# Redesigning a minibinder against a Bacteroidota lipocalin family protein

Target, a lipocalin family protein from Bacteroidota: MKNLLLIAAFFTLVLSSCRQQNALNISDYVDHWEISTTFKTYNNSTIKIDSIENEYKITDGYNQVLIVTTEKNPVFKQGKELTDLYSTKSLLIELDTLDNSITAETPSHSRLFRQLIAFSPDYGITPLDKGEKITFIRKDKNIWIVESDIYDFTFNGQLDFSTDQSWTNTINNY

Starting minibinder: SELQKKLRRALSAWFRENGVNKSIFPIIYPEGGKKRVVIAFEDGFTDEQKQALIDIAEEIVDND

This is the structural model for those sequences.
């Protein structure tokens, strides 16, 4: 986002339409939503969590870290652009390099968290619920097979932690 | 931003207290040397709920 001129022009349009009210209806501005899922892998790392500030940081460590982030971003109707209409959900996963396989149900050697960044009741960083299932099966030192059926985080495939990687899938959600 | 974090904490508390499982989107903008806020709502909020959330957001922005 967005140089100051674009932000100023955007707020001028919003202010012009909202001088008589402090509330907007999202359906008047958003044509559809895009859902982008980004996968980031880190080797030799650990996750430091500040659940009070709802922040995390990837630092040097001994484990393998997977961050899965889903962003919900608006595509606006023409001339109806607004800022700050996004939400972010993340899985924060730290795999102990001594584990051969784990599940989210109660992993003894790995750390699994959900982060929500939104203006909603679920804002924060919390451990995964006991009934949520994500499995990792280790094929070798740096390769894991993953399967997740967690809501908003359905995926499966192979992860290679021998190099740091990042990739993104995007889906329109009408 | 630090102001957005303050807003998230206060508004999320309201959601928990009132049992509302919906999202809002506060928009902060400058006006006359002050910061102002307007809230974009999903469908399904009552007028009373909208006013309560706006009141909370305005208090936080006005005292920043």
């Amino acid at each position: 986002m967005k140089n100051l001129l674009l932000i100023a022009a955007f707020f001028t349009l919003v202010l012009s339409s909202c001088r008589q009210q402090n509330a907007l209806n999202i359906s008047d501005y958003v044509d559809h939503w895009e859902i982008s899922t980004t996968f980031k892998t880190y080797n030799n790392s650990t996750i430091k969590i500040d659940s009070i500030e709802n922040e995390y940081k990837i630092t040097d460590g001994y484990n393998q870290v997977l961050i899965v982030t889903t962003e919900k971003n608006p595509v606006f109707k023409q001339g109806k652009e607004l800022t700050d209409l996004y939400s972010t959900k993340s899985l924060l996963i730290e795999l102990d390099t001594l584990d051969n396989s784990i599940t989210a149900e109660t992993p003894s050697h790995s750390r699994l968290f959900r982060q929500l960044i939104a203006f909603s009741p679920d804002y924060g960083i919390t451990p995964l619920d006991k009934g949520e299932k994500i499995t990792f099966i280790r094929k070798d030192k740096n390769i894991w097979i993953v399967e997740s059926d967690i809501y908003d985080f359905t995926f499966n495939g192979q992860l290679d932690f021998s190099t740091d990687q990042s990739w993104t899938n995007t889906i329109n959600n009408y | 931003s630090e102001l957005q974090k303050k807003l998230r904490r206060a508004l999320s508390a309201w959601f928990r207290e009132n049992g509302v499982n919906k999202s809002i989107f506060p928009i902060i903008y400058p006006e006359g040397g002050k910061k102002r806020v307007v809230i974009a709502f999903e469908d399904g909020f009552t007028d009373e709920q909208k006013q309560a959330l706006i009141d909370i957001a305005e208090e936080i922005v006005d005292n920043d």

All structures and binding changes described here are computational predictions, not experimental observations.

## Design 1: Q4->S

The binder's Q4, in helix 1, only grazes target D84 and F119. With serine there, the design performs about level with the starting sequence in silico, and the replacement is not kept. Serine still brushes F119, while binder S12 loses its hydrogen bond to the backbone of target S120. Glutamine probably contributes little here.

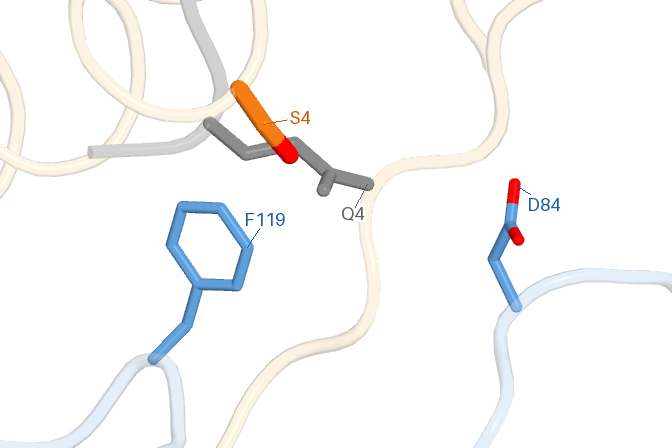
Q4->S beside target D84 and F119, with the old side chain gray, the new one orange and target residues blue. The close-ups each come from a single predicted structure, whose polar contacts are dashed; the text follows the consensus of the predictions, so the two can differ.

## Design 2: A40->I

In the binder's strand 2, A40 rests against target I26. Isoleucine underperforms in silico, and the complex cannot be modelled with confidence. The binder's neighboring I39 and F41 form backbone hydrogen bonds with the target, so a branched side chain may crowd this close pairing.

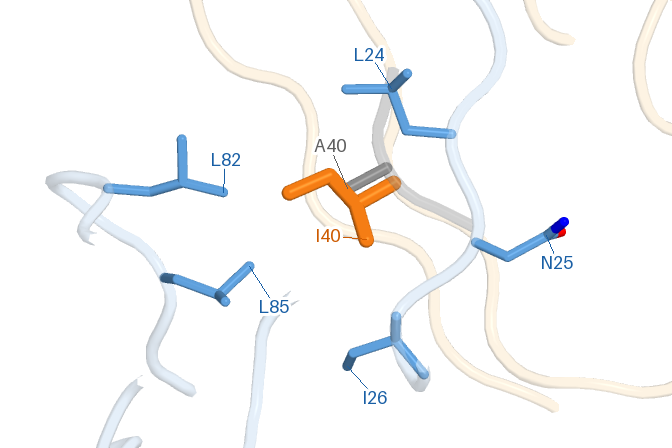
A40->I with target L24, N25, I26, L82 and L85.

## Design 3: A40->E and D43->Q

The binder's A40, against target I26, changes together with loop residue D43, which skims target S27. The pair underperforms badly in silico, leaving no reliable binding arrangement. A charge among hydrophobic side chains is a plausible cause, though the two effects cannot be separated.

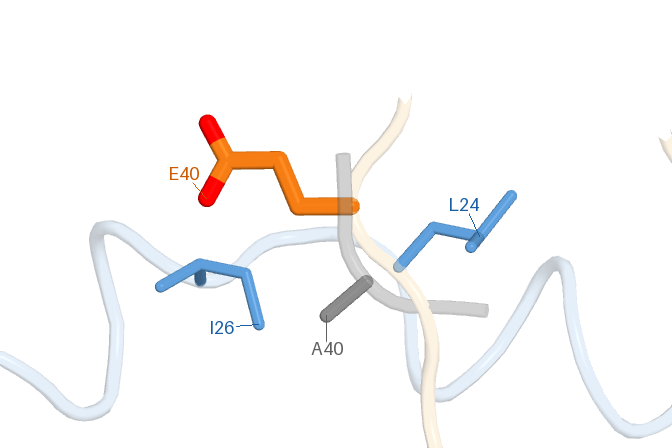
A40->E with target L24 and I26.

## Design 4: P30->L and I39->F

Binder P30, in strand 1, has no consistent target contact, whereas I39, in strand 2, hydrogen-bonds backbone to backbone with target N22 and L24. In silico, this design falls far below the running best. Its placement on the target is uncertain, and either replacement could be disturbing the binder's strands.

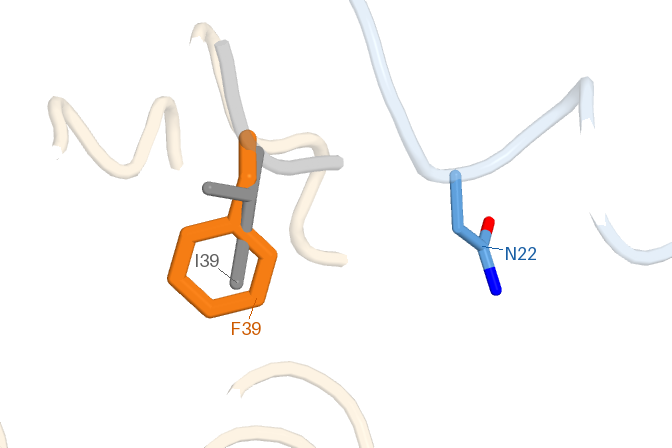
I39->F near target N22.

## Design 5: F15->L

F15, in the binder's helix 1, lies against target F119, S120 and P121. Leucine outperforms it by a wide margin in silico, giving a new running best.

L15 keeps S120 and P121 but releases F119. Binder R8 now contacts target A118, and binder S12 hydrogen-bonds to that residue's backbone, although binder F25 loses target Y86. The smaller hydrophobic side chain may let the helix settle better against this target loop.

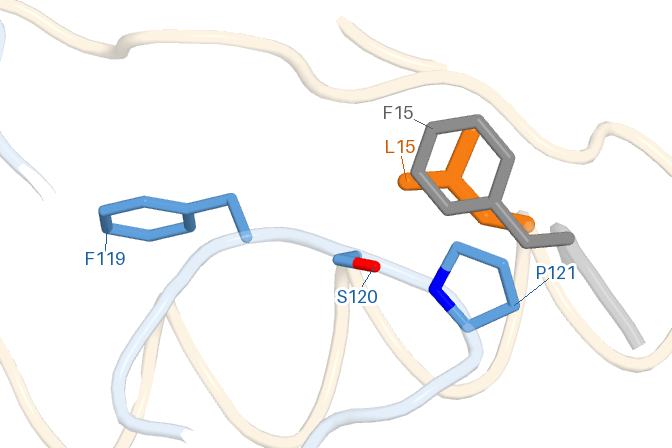
F15->L with target F119, S120 and P121.

## Design 6: F25->Q

The binder's F25, in strand 1, nestles against target I26, W33 and L85. With glutamine, the design underperforms the running best in silico. Q25 contacts target D84, L85 and F119 and hydrogen-bonds to the D84 backbone, but leaves I26 and W33; binder I27 also loses L85. The new bond apparently cannot compensate for removing a ring from a hydrophobic patch.

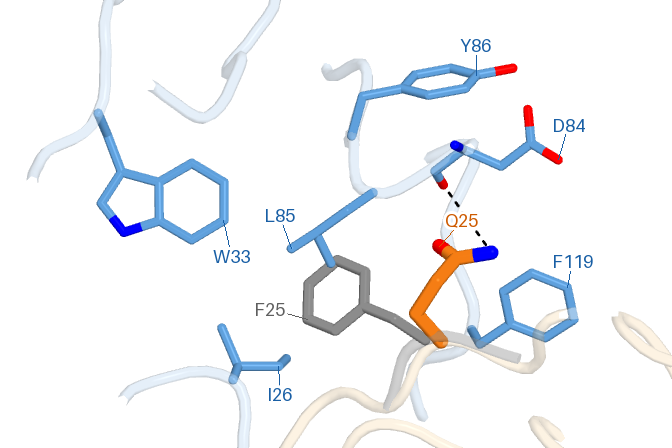
F25->Q with target I26, W33, D84, L85, Y86 and F119.

## Design 7: V38->K

Binder V38, in strand 2, touches target N22, A23 and L24. Lysine makes no appreciable difference in silico, so valine stays. K38 retains only N22, suggesting that the other contacts are dispensable when a long, flexible side chain takes this place.

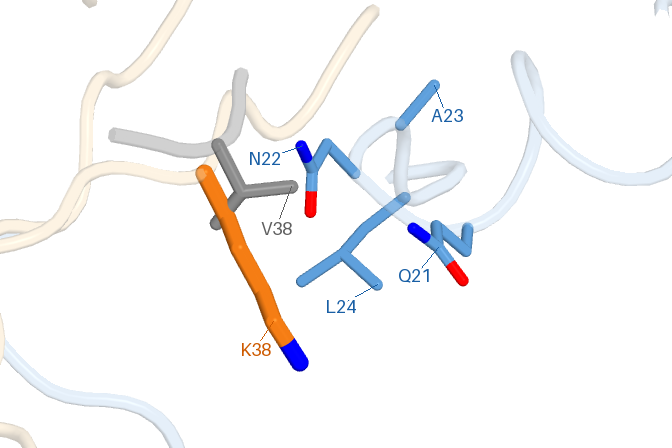
V38->K with target Q21, N22, A23 and L24.

## Design 8: R16->M

From helix 1, binder R16 leans on target P121 and hydrogen-bonds to the backbone of P121 and Y123. The methionine version underperforms in silico. It preserves the P121 contact, but its side chain cannot donate those bonds, which may explain the decline. Binder F25 also trades target W33 for Y86, and binder I27 loses target L85.

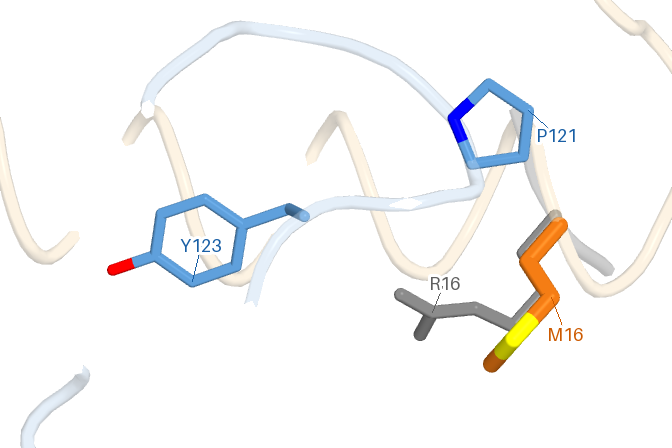
R16->M with target P121 and Y123.

## Design 9: R8->G

Binder R8 stretches from helix 1 across target I117, A118, F119 and Y123. In silico, glycine underperforms arginine. It scarcely reaches F119 and Y123, and binder S12 loses its bond to target A118. The salt bridge to target E53 passes from binder R9 to K5. Lost surface coverage and glycine's weak helix preference probably both matter.

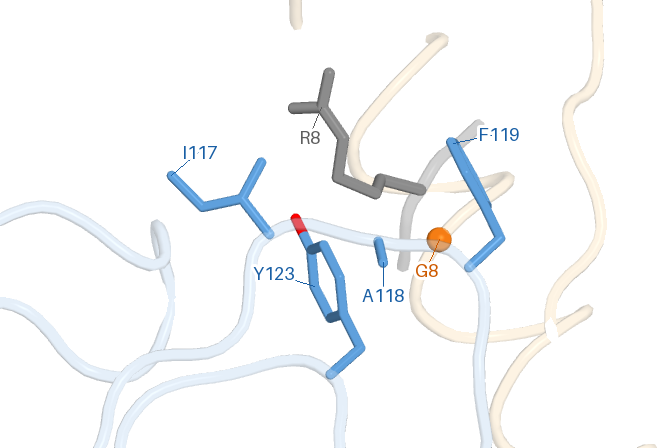
R8->G with target I117, A118, F119 and Y123.

## Design 10: I24->Y

The binder's loop residue I24 meets target F119 through both side-chain contact and a backbone hydrogen bond. Tyrosine underperforms by a large margin in silico. Both interactions survive, but binder L7 and L11 lose F119, and binder R8 loses target I117. The larger ring seems to keep its own contacts at the expense of helix 1.

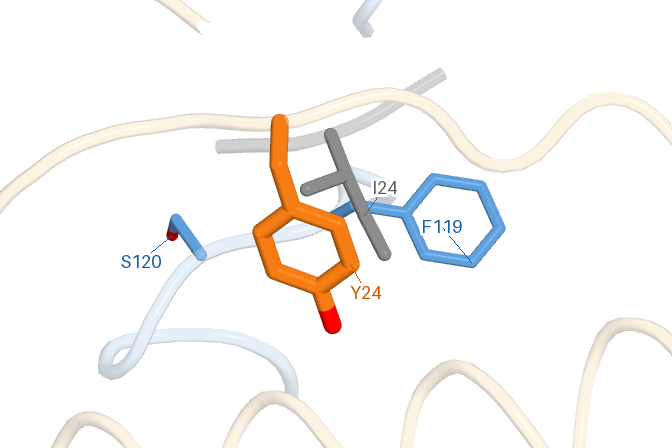
I24->Y with target F119 and S120.

## Design 11: V37->R

V37, in the binder's strand 2, makes only glancing contact with target N22. Arginine here underperforms the running best in silico. It engages N22 no better, while binder I54 loses target A23 and binder F25 swaps target W33 for Y86. The effect may be indirect, since valine's branched side chain favors strand structure.

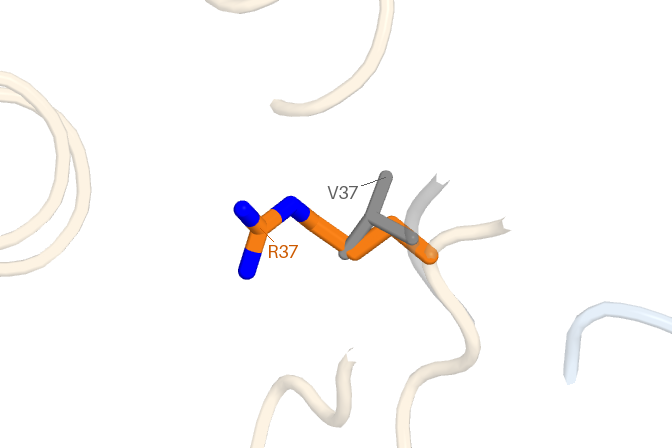
V37->R, with no target residue close enough to be drawn.

## Design 12: V37->Y and V38->F

Both strand 2 valines of the binder become aromatic: V37, which grazes target N22, and V38, which contacts target N22, A23 and L24. Together they underperform in silico. Y37 gains contact and a hydrogen bond with N22, but F38 gives up A23 and binder L7 loses target F119. Extra bulk may strain the fit, though neither ring can be singled out.

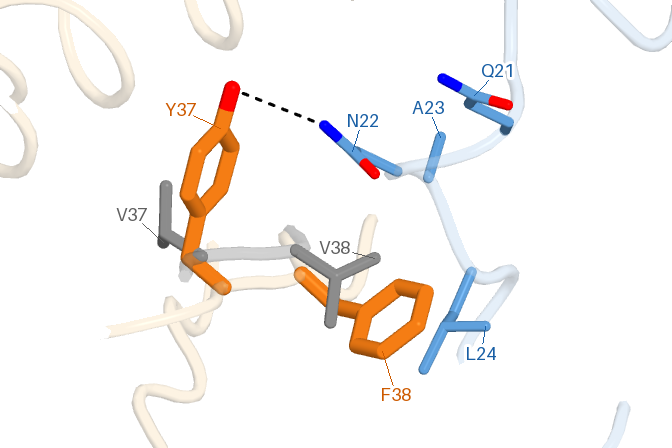
V37->Y and V38->F with target Q21, N22, A23 and L24.

## Design 13: Q4->M and R9->P

In the binder's helix 1, Q4 just brushes target F119, and R9 forms a salt bridge with target E53. This combination outperforms the running best in silico, and both replacements carry forward.

M4 now lies against F119, while P9 exchanges the salt bridge for contact with target Y123. Binder V38 loses target A23. Nonpolar contact with the aromatic rings may outweigh these losses and proline's usual cost in a helix, but neither replacement is tested alone.

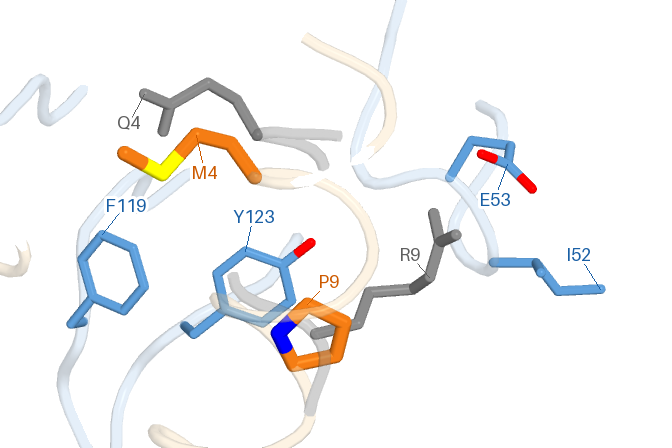
Q4->M and R9->P with target I52, E53, F119 and Y123.

## Design 14: L15->F and V38->A

Binder L15 sits against target S120 and P121, and binder V38 against target N22 and L24. Changing both yields a design that underperforms sharply in silico. F15 touches target F119 and S120, and A38 keeps only N22. Binder R8 loses target I117 and A118, and binder K5 its salt bridge to target E55. This fits the earlier preference for leucine at 15, though alanine may contribute.

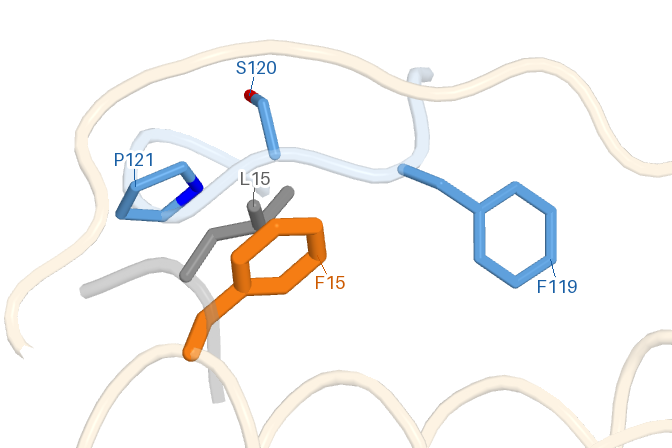
L15->F with target F119, S120 and P121.

## Design 15: A40->K

Binder A40, still against target I26, now becomes lysine. The result heavily underperforms the running best in silico. The binder shifts, leaving K40 only skimming target L24. Binder M4 and I28 gain contacts with target D84 and T83, respectively, but binder V38 and I39 lose target N22 and the K5 salt bridge breaks. Every larger residue tried at 40 accompanies a decline, suggesting limited room.

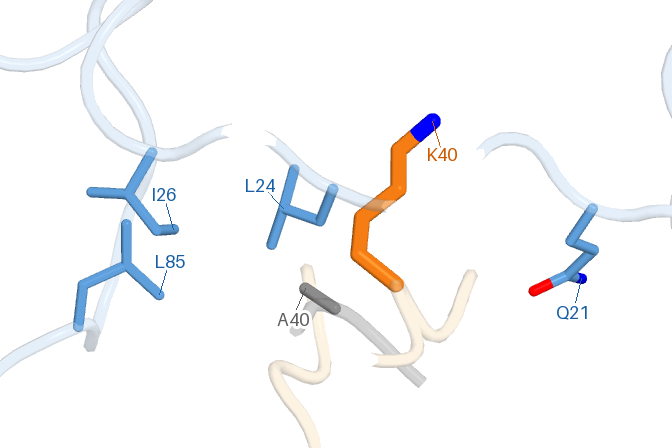
A40->K with target Q21, L24, I26 and L85.

## Design 16: L15->K and E31->Q

Binder L15 contacts target S120 and P121, while E31, in binder strand 1, has no stable partner on the target. In silico, the pair underperforms severely. K15 forms a salt bridge with target D122 in a shifted complex. Binder R8, L11 and I24 now touch P121, but binder K5, L7 and R8 lose target E55, F119 and I117, respectively. Lysine may pull the helix out of place, although its effect is not isolated.

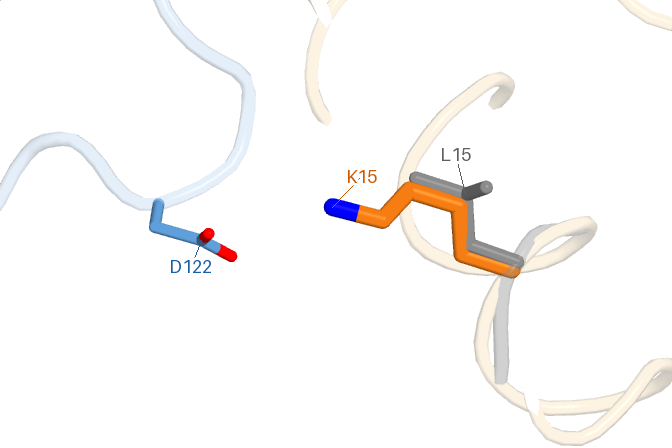
L15->K with target D122, the old binder laid onto the new pose.

## Design 17: V20->G

V20, in a binder loop, lightly touches target P121. The glycine design underperforms in silico. G20 remains marginal to P121, and binder Q51 loses target R19. These contacts do not clearly explain the result; a looser loop is one possibility.

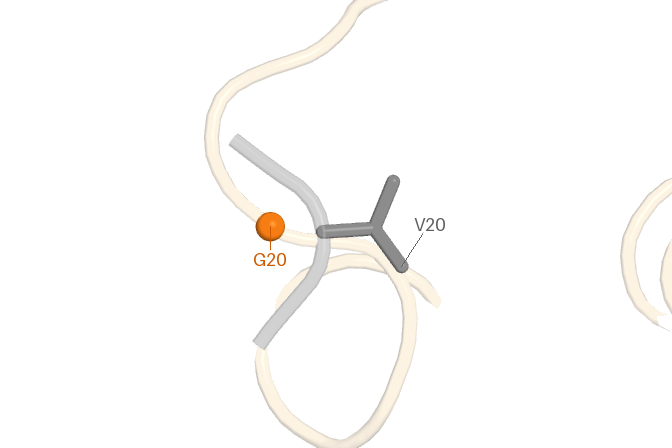
V20->G, with no target residue close enough to be drawn.

## Design 18: I27->S

Binder I27, in strand 1, rests against target L82 and L85. Serine outperforms isoleucine in silico and joins the running best.

S27 releases L85, keeps L82 and hydrogen-bonds to both the backbone and side chain of target T83. The backbone of binder I28 also bonds to T83, while binder M4 reaches target D84 and binder E42 meets target I26. A small hydroxyl-bearing residue probably lets the strand approach the polar groups of this target loop.

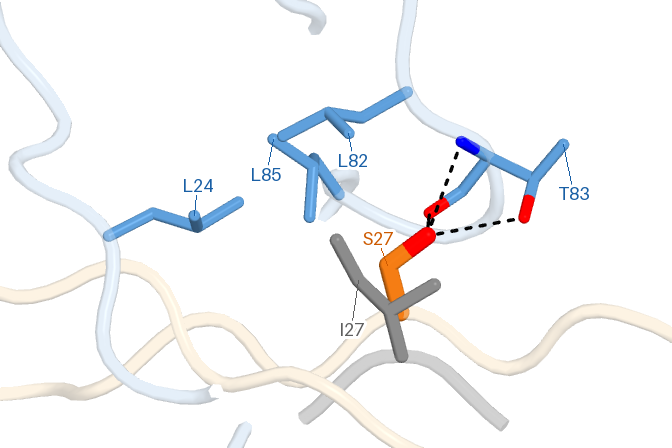
I27->S with target L24, L82, T83 and L85.

## Design 19: L7->F and S23->V

Binder L7, in helix 1, contacts target F119, and binder loop residue S23 grazes target F119 and S120. The double replacement greatly underperforms the running best in silico. F7 keeps F119, and V23 stays peripheral. Despite new hydrogen bonds to target Q21 and N25, binder S12 loses its bond to target A118, and binder S27 and I28 lose bonds to target T83. Crowding near F119 is plausible, but either replacement could be responsible.

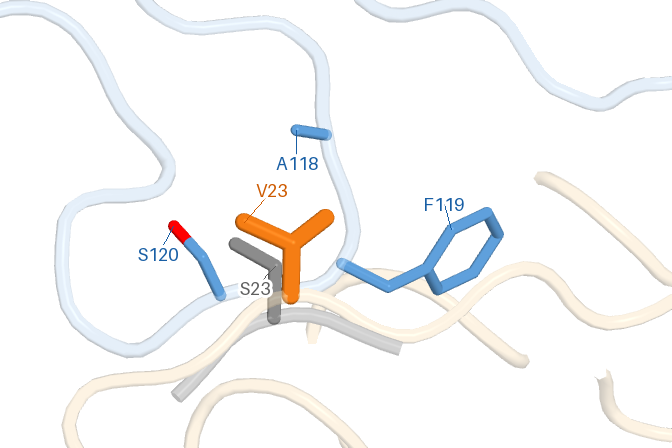
S23->V with target A118, F119 and S120.

## The resulting binder

Design 18 is the overall best, combining Q4->M, R9->P, F15->L and I27->S. It far outperforms the starting sequence in silico, with a confidently modelled interface.

Final sequence: SELMKKLRPALSAWLRENGVNKSIFPSIYPEGGKKRVVIAFEDGFTDEQKQALIDIAEEIVDND

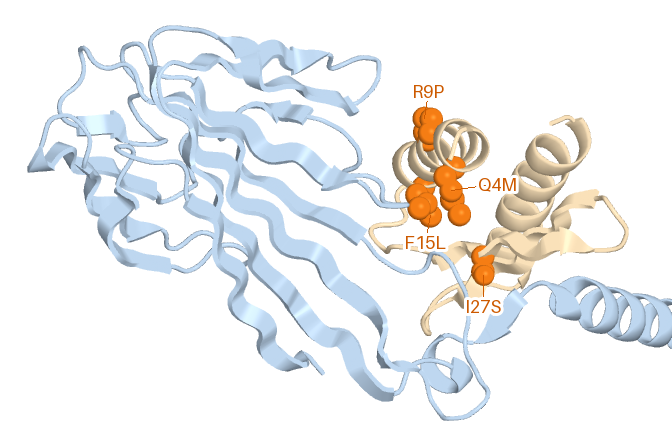
The whole final complex, with the target pale blue, the binder pale orange and side chains that differ from the start as orange spheres.

## What the predictions favor

Around target F119, the predictions favor nonpolar side chains of moderate size: binder M4, L7, L11 and I24. Along the same target loop, they favor leucine at binder position 15, long arginines at 8 and 16, and S12 for hydrogen bonds to the target backbone. Binder P9 covers target Y123, but its support, like that of M4, comes only from their joint test.

Along target N22 to I26, binder I39 and F41 supply backbone pairing, with small A40 between them. Binder position 25 favors a hydrophobic ring against target I26, W33 and L85, whereas 27 favors a small hydrogen-bonding residue facing target T83. Binder K5 and D55 add modelled salt bridges to target E55 and R19, respectively.

The predictions argue against enlarging binder position 40, placing aromatic rings at 15 or 24, putting glycine at 8 or 20, and replacing V37. A new hydrogen bond or salt bridge is best avoided when it comes at the cost of the surrounding fit.